Client: The target is a RelE/ParE family toxin from a type II toxin-antitoxin system of Streptomycetaceae: MSRYRITYSHRAETGLASLAPGVRTQVESQIARSVGNDPYGHGSAPVGKDKDLRDATIGRFVIIRYKITSNALVVTVLRAVAPW

The starting nanobody is: QVQLVESGGGLVQAGGSLRLSCAASGYTDRNYPMGWYRQAPGKERELVAGILLSPSNTYYADSVKGRFTISRDNAKNTVYLQMNSLKPEDTAVYYCAAFIIGDDDRRYWGQGTQVTVSS

Predicted structure:
Amino acid sequence: MSRYRITYSHRAETGLASLAPGVRTQVESQIARSVGNDPYGHGSAPVGKDKDLRDATIGRFVIIRYKITSNALVVTVLRAVAPW
Amino acid sequence: QVQLVESGGGLVQAGGSLRLSCAASGYTDRNYPMGWYRQAPGKERELVAGILLSPSNTYYADSVKGRFTISRDNAKNTVYLQMNSLKPEDTAVYYCAAFIIGDDDRRYWGQGTQVTVSS
Repeated sequence: MSRYRITYSHRAETGLASLAPGVRTQVESQIARSVGNDPYGHGSAPVGKDKDLRDATIGRFVIIRYKITSNALVVTVLRAVAPW
Repeated sequence: QVQLVESGGGLVQAGGSLRLSCAASGYTDRNYPMGWYRQAPGKERELVAGILLSPSNTYYADSVKGRFTISRDNAKNTVYLQMNSLKPEDTAVYYCAAFIIGDDDRRYWGQGTQVTVSS
């Protein structure tokens, strides 16, 4: 179990659904292990002025945008996109 | 709005080299994925090379591995494609692309630059 609980918005679920099923499973697992344990690390970068709104690359081609609610130990994935 | 301007195309003999540039302007306040596609006459546009948020996170089509190198200069918002050991089958219009995450995720395209490799 990761340090943070990972939840997905409707838009993020839609983005994940566009991935091949094996790729989706790997991406969700990597999010839990990496972002779920250190959401401020792993090459993530803040979006604008909000240190708790971040973009990160997962695997080879997937980029996620997520929000950290640190007082609740929750990460909400807002977007999951494959740019190519 | 993001605008992409390609340059560096031209006519070159097989075995030669070219360097393509793609300058991004407009609303580009972050490092976003950028890449190069190409389209030969009668063929579908194909991804040639891509570079993600981390400069070490690159992708190459099998047909260009070892010959082409993608890089970016974030200070100039510019991505480059160094093309070495060019072959006639590399002849195509090369398009720069950028993917901007926002309220409405968007892919932006340049106008393209022609690369012609003569034998």

Where do they meet?

Consultant: Around the target's strand residues Asp55, Ile63, Arg65, Arg79 and Val81, its loop residues Phe61, Pro83 and Trp84, and Arg11 on a helix. All structures and outcomes here are computed, not measured. Each step edits the running best, and only improvements carry forward.

Client: I begin with L52E and D105G. Binder Leu52 in CDR2 rests on target Trp84, and binder Asp105 in CDR3 forms a salt bridge with target Arg79.

Consultant: The modelled interface deteriorates, and no reliable pose emerges. Charge beside Trp84 or the lost salt bridge could be responsible.

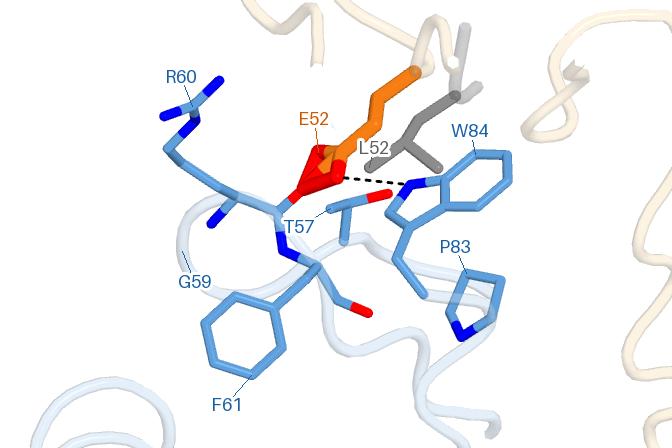
L52E near target Phe61, Pro83 and Trp84, with the old side chain gray, the new one orange and target residues blue. Throughout, dashed lines are the polar contacts of just the one model drawn; only those that persist from model to model count as bonds in the text.

Client: What about D103Q? Binder Asp103 hydrogen-bonds through its backbone to target Arg11.

Consultant: It is predicted to be tolerated, without gain. The bond persists, presumably because it needs no particular side chain.

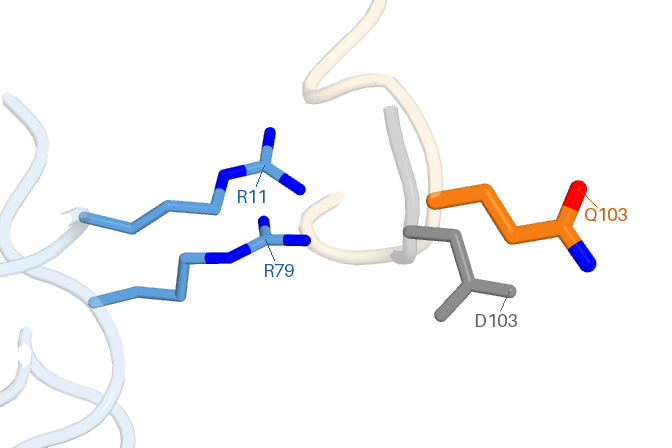
D103Q beside target Arg11 and Arg79.

Client: And S56G with N57P, in CDR2? Binder Ser56 has no steady partner, while Asn57 grazes target Thr57, Gly59 and Arg60.

Consultant: The modelled interface improves, making this the running best. Binder Pro57 settles against target Thr57, and binder Leu52 gains target Phe61 and Pro83. Glycine and proline may together favor a turn that seats the loop.

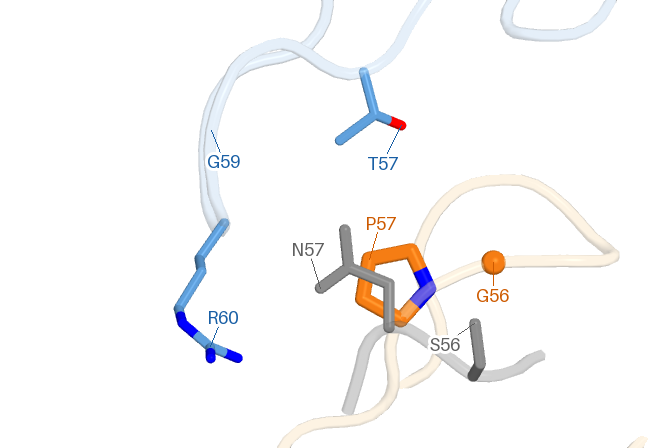
N57P and S56G near target Thr57, Gly59 and Arg60.

Client: Next, Y59F and D104T? Binder Tyr59 leans on target Phe61, and binder Asp104 brushes target Arg11.

Consultant: The predicted effect is neutral, so neither is kept. Binder Phe59 retains the contact, suggesting the hydroxyl is dispensable, and Thr104 has no lasting partner.

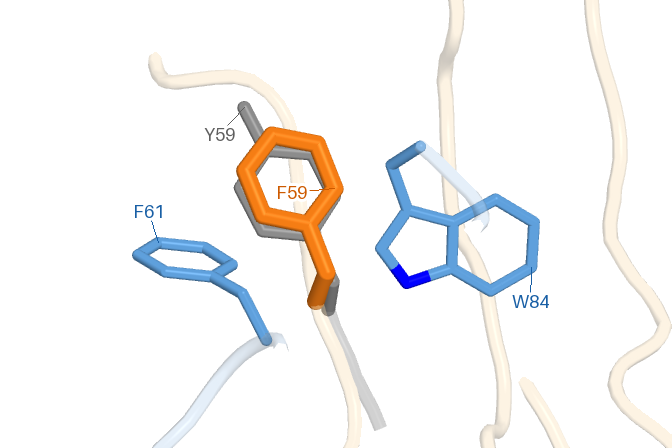
Y59F with target Phe61 and Trp84.

Client: How do F99D and D104Y fare? In CDR3, Phe99 lies against target Val81 and Pro83, while binder Asp104 skims target Arg11.

Consultant: This is expected to be a much weaker binder. Binder Asp99 only grazes target Pro83 and Trp84, and binder Tyr104 stays marginal. A carboxylate probably suits that nonpolar patch poorly, though the replacements aren't separated.

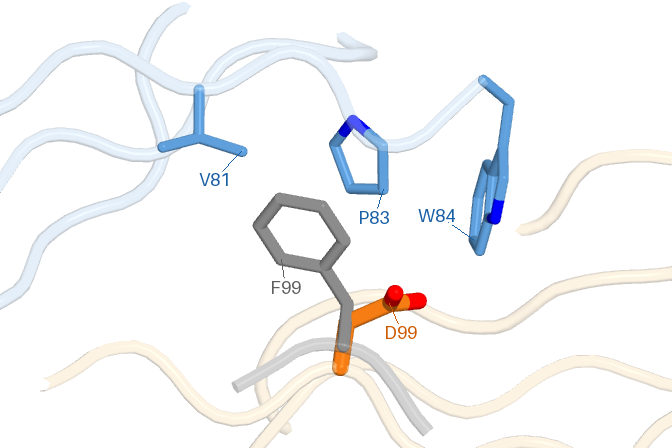
F99D with target Val81, Pro83 and Trp84.

Client: What of R30T and R107Y? Binder Arg30 in CDR1 has no steady contact by now; Arg107 in CDR3 hydrogen-bonds to target Pro83's backbone.

Consultant: The pair is predicted to be advantageous and carries forward. Binder Tyr107 keeps that bond, and Thr30 stays unengaged, so contacts don't explain the gain. Shedding positive charge near an arginine-rich site might help.

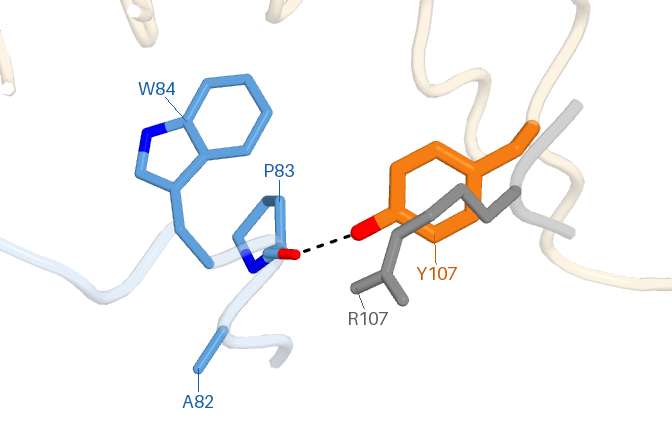
R107Y beside target Ala82, Pro83 and Trp84.

Client: And D29Y? Binder Asp29 in CDR1 hydrogen-bonds to the backbone of target Gly48.

Consultant: The design is predicted to bind better and becomes the running best. Binder Tyr29 lies against target Val47, whose nonpolar side chain likely prefers a ring to a charge.

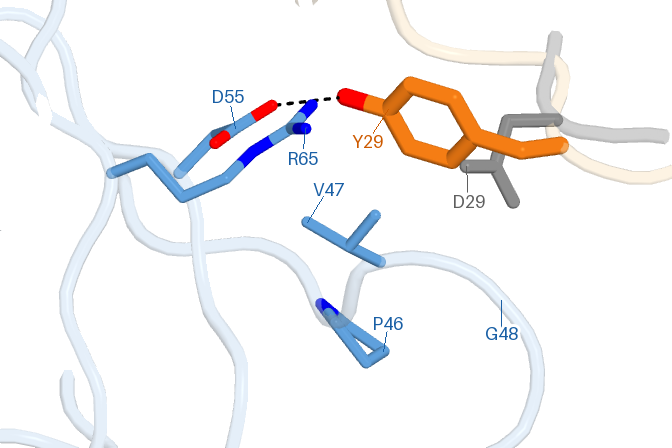
D29Y near target Val47, Gly48 and Asp55.

Client: Suppose Y29F comes with G102R. Binder Tyr29 touches target Val47; Gly102 in CDR3 bonds through its backbone to target Arg79.

Consultant: The modelled interface deteriorates sharply. The pose shifts and binder Phe29 loses steady contact, though Arg102 keeps the backbone bond. The missing hydroxyl or a bulky positive charge near target Arg79 may be responsible.

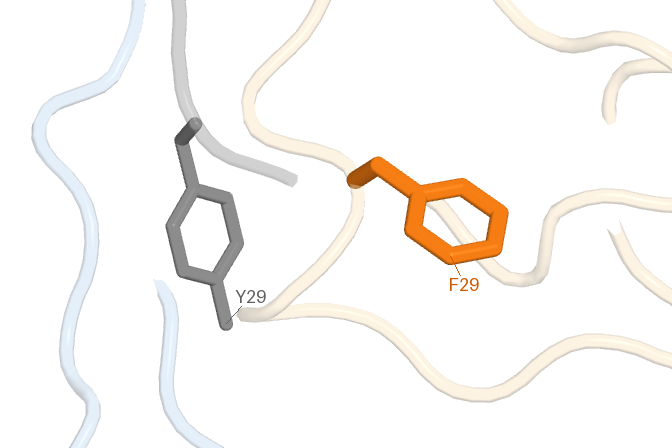
Y29F, with the old binder laid onto the new pose and no target residue close enough to draw.

Client: What about I101F and Y107F? Binder Ile101 contacts target Arg65, Arg79 and Val81, with a backbone bond to Arg65. Binder Tyr107 bonds to target Pro83's backbone.

Consultant: The predicted effect is positive, and both join the running best. Those hydrogen bonds go, but binder Phe101 adds target Ile63 to its partners, and binder Phe107 covers target Pro83 and Trp84. Binder Asp105 also gains a salt bridge to target Arg11 and packing against Arg79. Broader nonpolar contact plausibly outweighs the lost bonds.

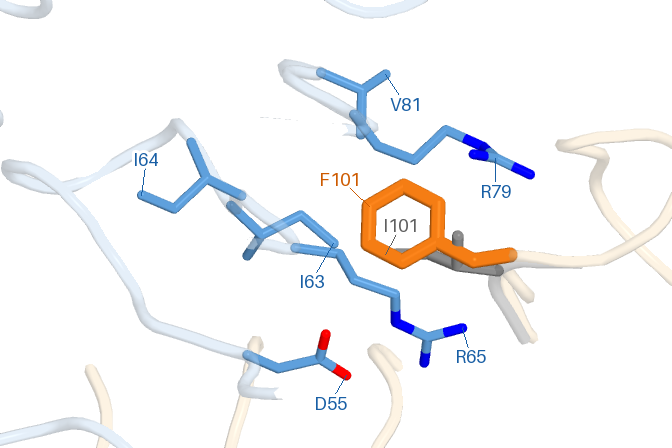
I101F among target Ile63, Arg65, Arg79 and Val81.

Client: Then P57Y with G102R? Binder Pro57 meets target Thr57 and Arg60, and binder Gly102 has its backbone bond to target Arg79.

Consultant: They are predicted to be very damaging. That bond survives, but binder Tyr57 retains only target Arg60, and binder Leu52 loses target Pro83. Arginine at 102 is again suspect, though losing proline could also loosen CDR2.

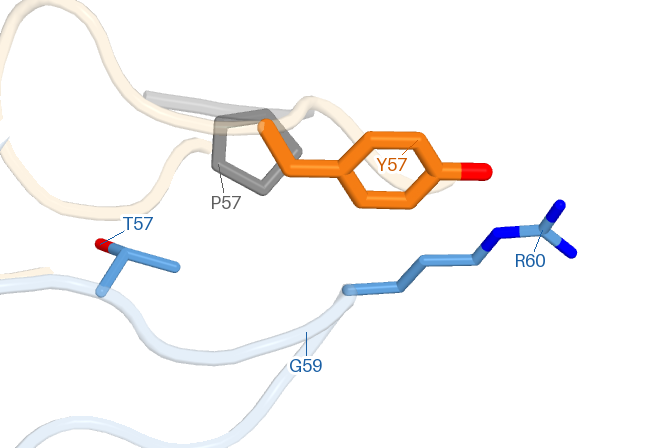
P57Y near target Thr57, Gly59 and Arg60.

Client: And F99H alone, where the binder's ring meets target Val81 and Pro83?

Consultant: It is predicted to bind far worse. Binder His99 touches the same residues, so contacts don't account for it. Histidine's smaller, more polar ring probably matches this greasy surface less well.

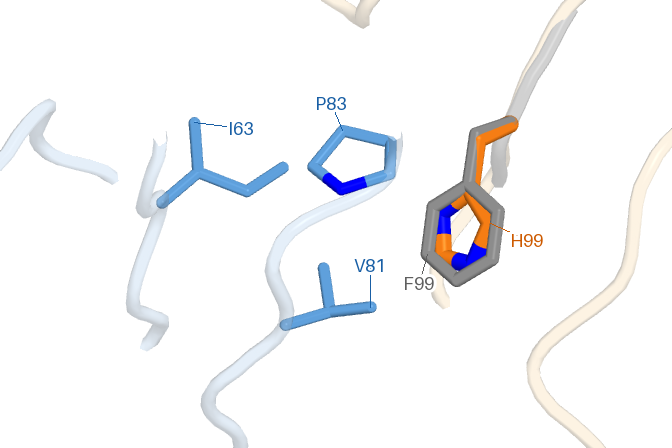
F99H with target Ile63, Val81 and Pro83.

Client: What does I51W do? Binder Ile51 in CDR2 hardly reaches target Trp84.

Consultant: The predicted effect is strongly negative, with no dependable pose. This position usually points into the nanobody's core, so tryptophan may distort the base of the loop.

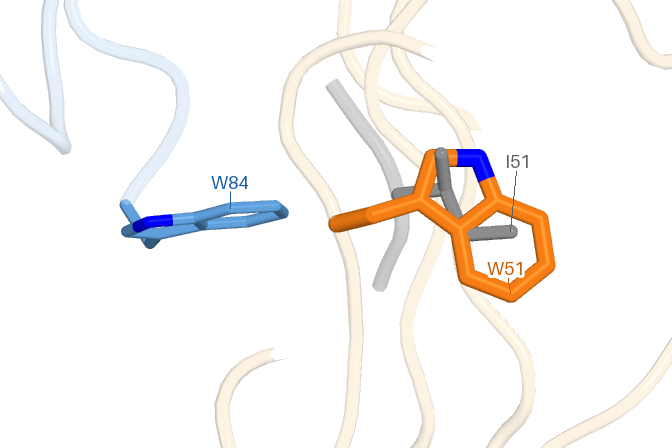
I51W near target Trp84.

Client: How about Y29F with F99I? Binder Tyr29 touches target Val47 and now hydrogen-bonds to target Asp55; binder Phe99 covers target Val81 and Pro83.

Consultant: A far weaker binder is expected. The pose moves, binder Phe29 disengages, and Ile99 meets target Ile63 and Val81. Binder Pro33 and Leu47 both lose target Trp84. Phenylalanine cannot make the hydroxyl's bond and isoleucine lacks a flat ring, so either could contribute.

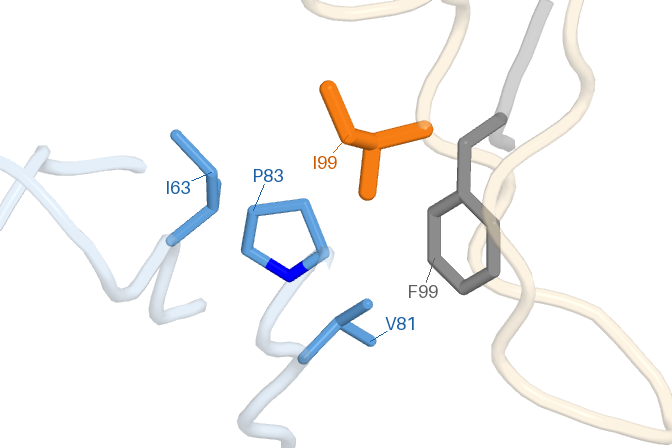
F99I with target Ile63, Val81 and Pro83.

Client: And G102S with F107R? Binder Gly102 bonds to target Arg79, and binder Phe107 rests on target Pro83 and Trp84.

Consultant: The modelled interface deteriorates greatly. Binder Ser102 keeps the backbone bond, while Arg107 trades packing for a bond to target Pro83's backbone. Lost aromatic contact may matter, or the loop may need glycine's flexibility.

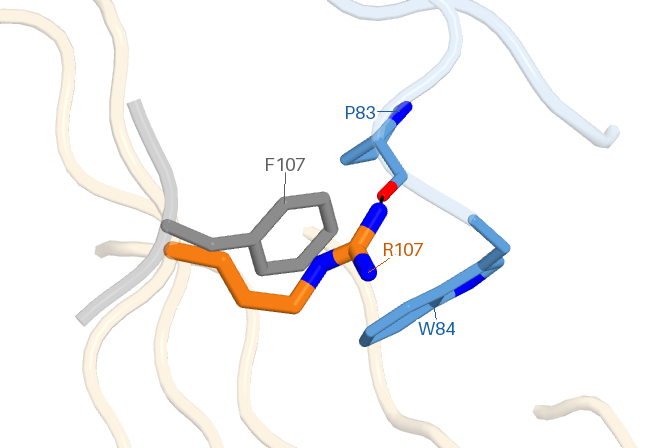
F107R beside target Pro83 and Trp84.

Client: What about L52Q? Binder Leu52 sits among target Phe61, Ile63, Pro83 and Trp84.

Consultant: This replacement is predicted to be severely damaging. Binder Gln52 touches target Thr57 and Trp84 and bonds to Phe61's backbone, which apparently cannot repay the lost hydrophobic packing.

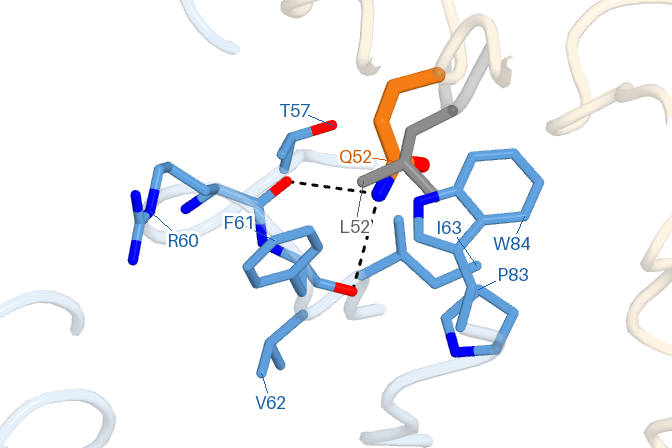
L52Q among target Thr57, Phe61, Ile63, Pro83 and Trp84.

Client: And I51W with F99A? Binder Ile51 grazes target Trp84; binder Phe99 lies on target Val81 and Pro83.

Consultant: Much worse binding is predicted. In a shifted pose, binder Trp51 reaches target Thr57, Ile63 and Arg60's backbone, binder Ala99 meets only target Ile63, and binder Tyr29 loses its partners. Adding bulk in one loop and removing it from another probably spoils the fit.

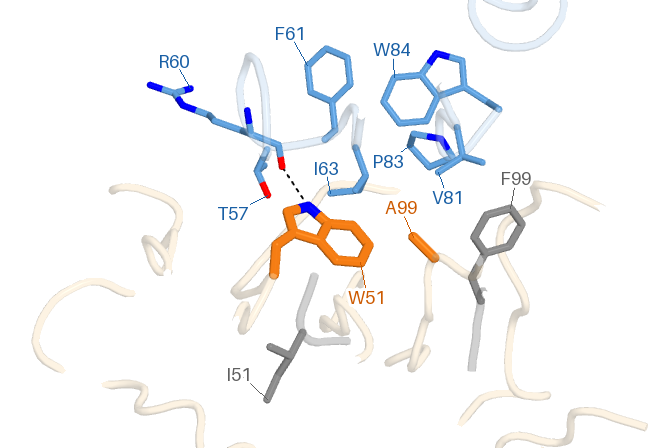
I51W and F99A near target Thr57, Arg60, Ile63, Val81 and Pro83.

Client: What of N31W with F101W? Binder Asn31 in CDR1 brushes target Ala45 and Asp55; binder Phe101 contacts target Ile63, Arg65, Arg79 and Val81.

Consultant: The predicted effect is heavily negative. Binder Trp31 rests on target Ala45 and binder Trp101 adds target Ile64, while binder Asp105 stops packing against target Arg79. The contacts offer little explanation; crowding is possible.

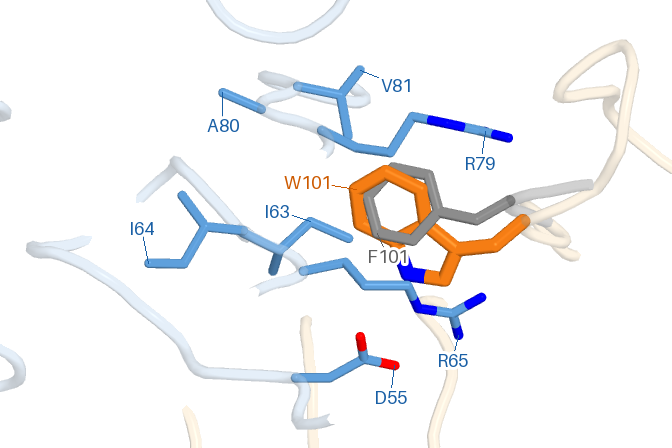
F101W among target Ile63, Ile64, Arg65, Arg79 and Val81.

Client: Which design is best overall?

Consultant: The one carrying D29Y, R30T, S56G, N57P, I101F and R107F, confidently modelled and predicted to bind far better than the start: QVQLVESGGGLVQAGGSLRLSCAASGYTYTNYPMGWYRQAPGKERELVAGILLSPGPTYYADSVKGRFTISRDNAKNTVYLQMNSLKPEDTAVYYCAAFIFGDDDRFYWGQGTQVTVSS

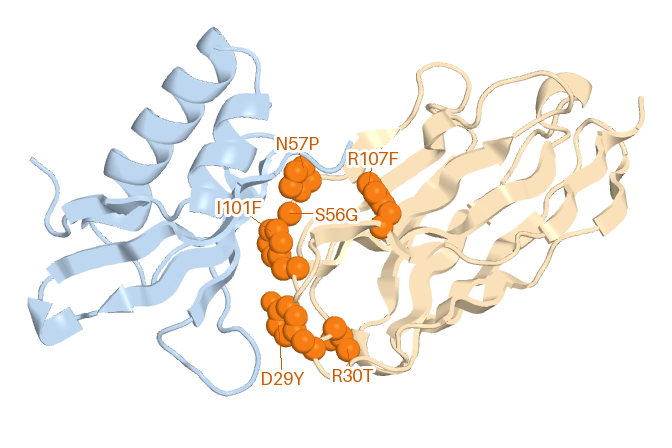
The final complex, with the target pale blue, the binder pale orange and side chains that differ from the start as orange spheres.

Client: So what does this target want?

Consultant: The predictions favor nonpolar cover over target Phe61, Ile63, Val81, Pro83 and Trp84. Binder Leu52 and Phe99 have the clearest support, from single replacements, and Pro33, Leu47, Phe101 and Phe107 complete that surface. Around it, they favor binder Tyr29 against target Val47 and Asp55, the binder's Gly56 and Pro57 pair, and binder Asp105 bridging target Arg11 and Arg79.

They disfavor polar side chains at binder positions 52 and 99, and tryptophan at 51. Less certainly, since these replacements come only in pairs, they argue against removing the binder's Tyr29 hydroxyl, replacing Gly102, or putting tryptophan at 31 or 101.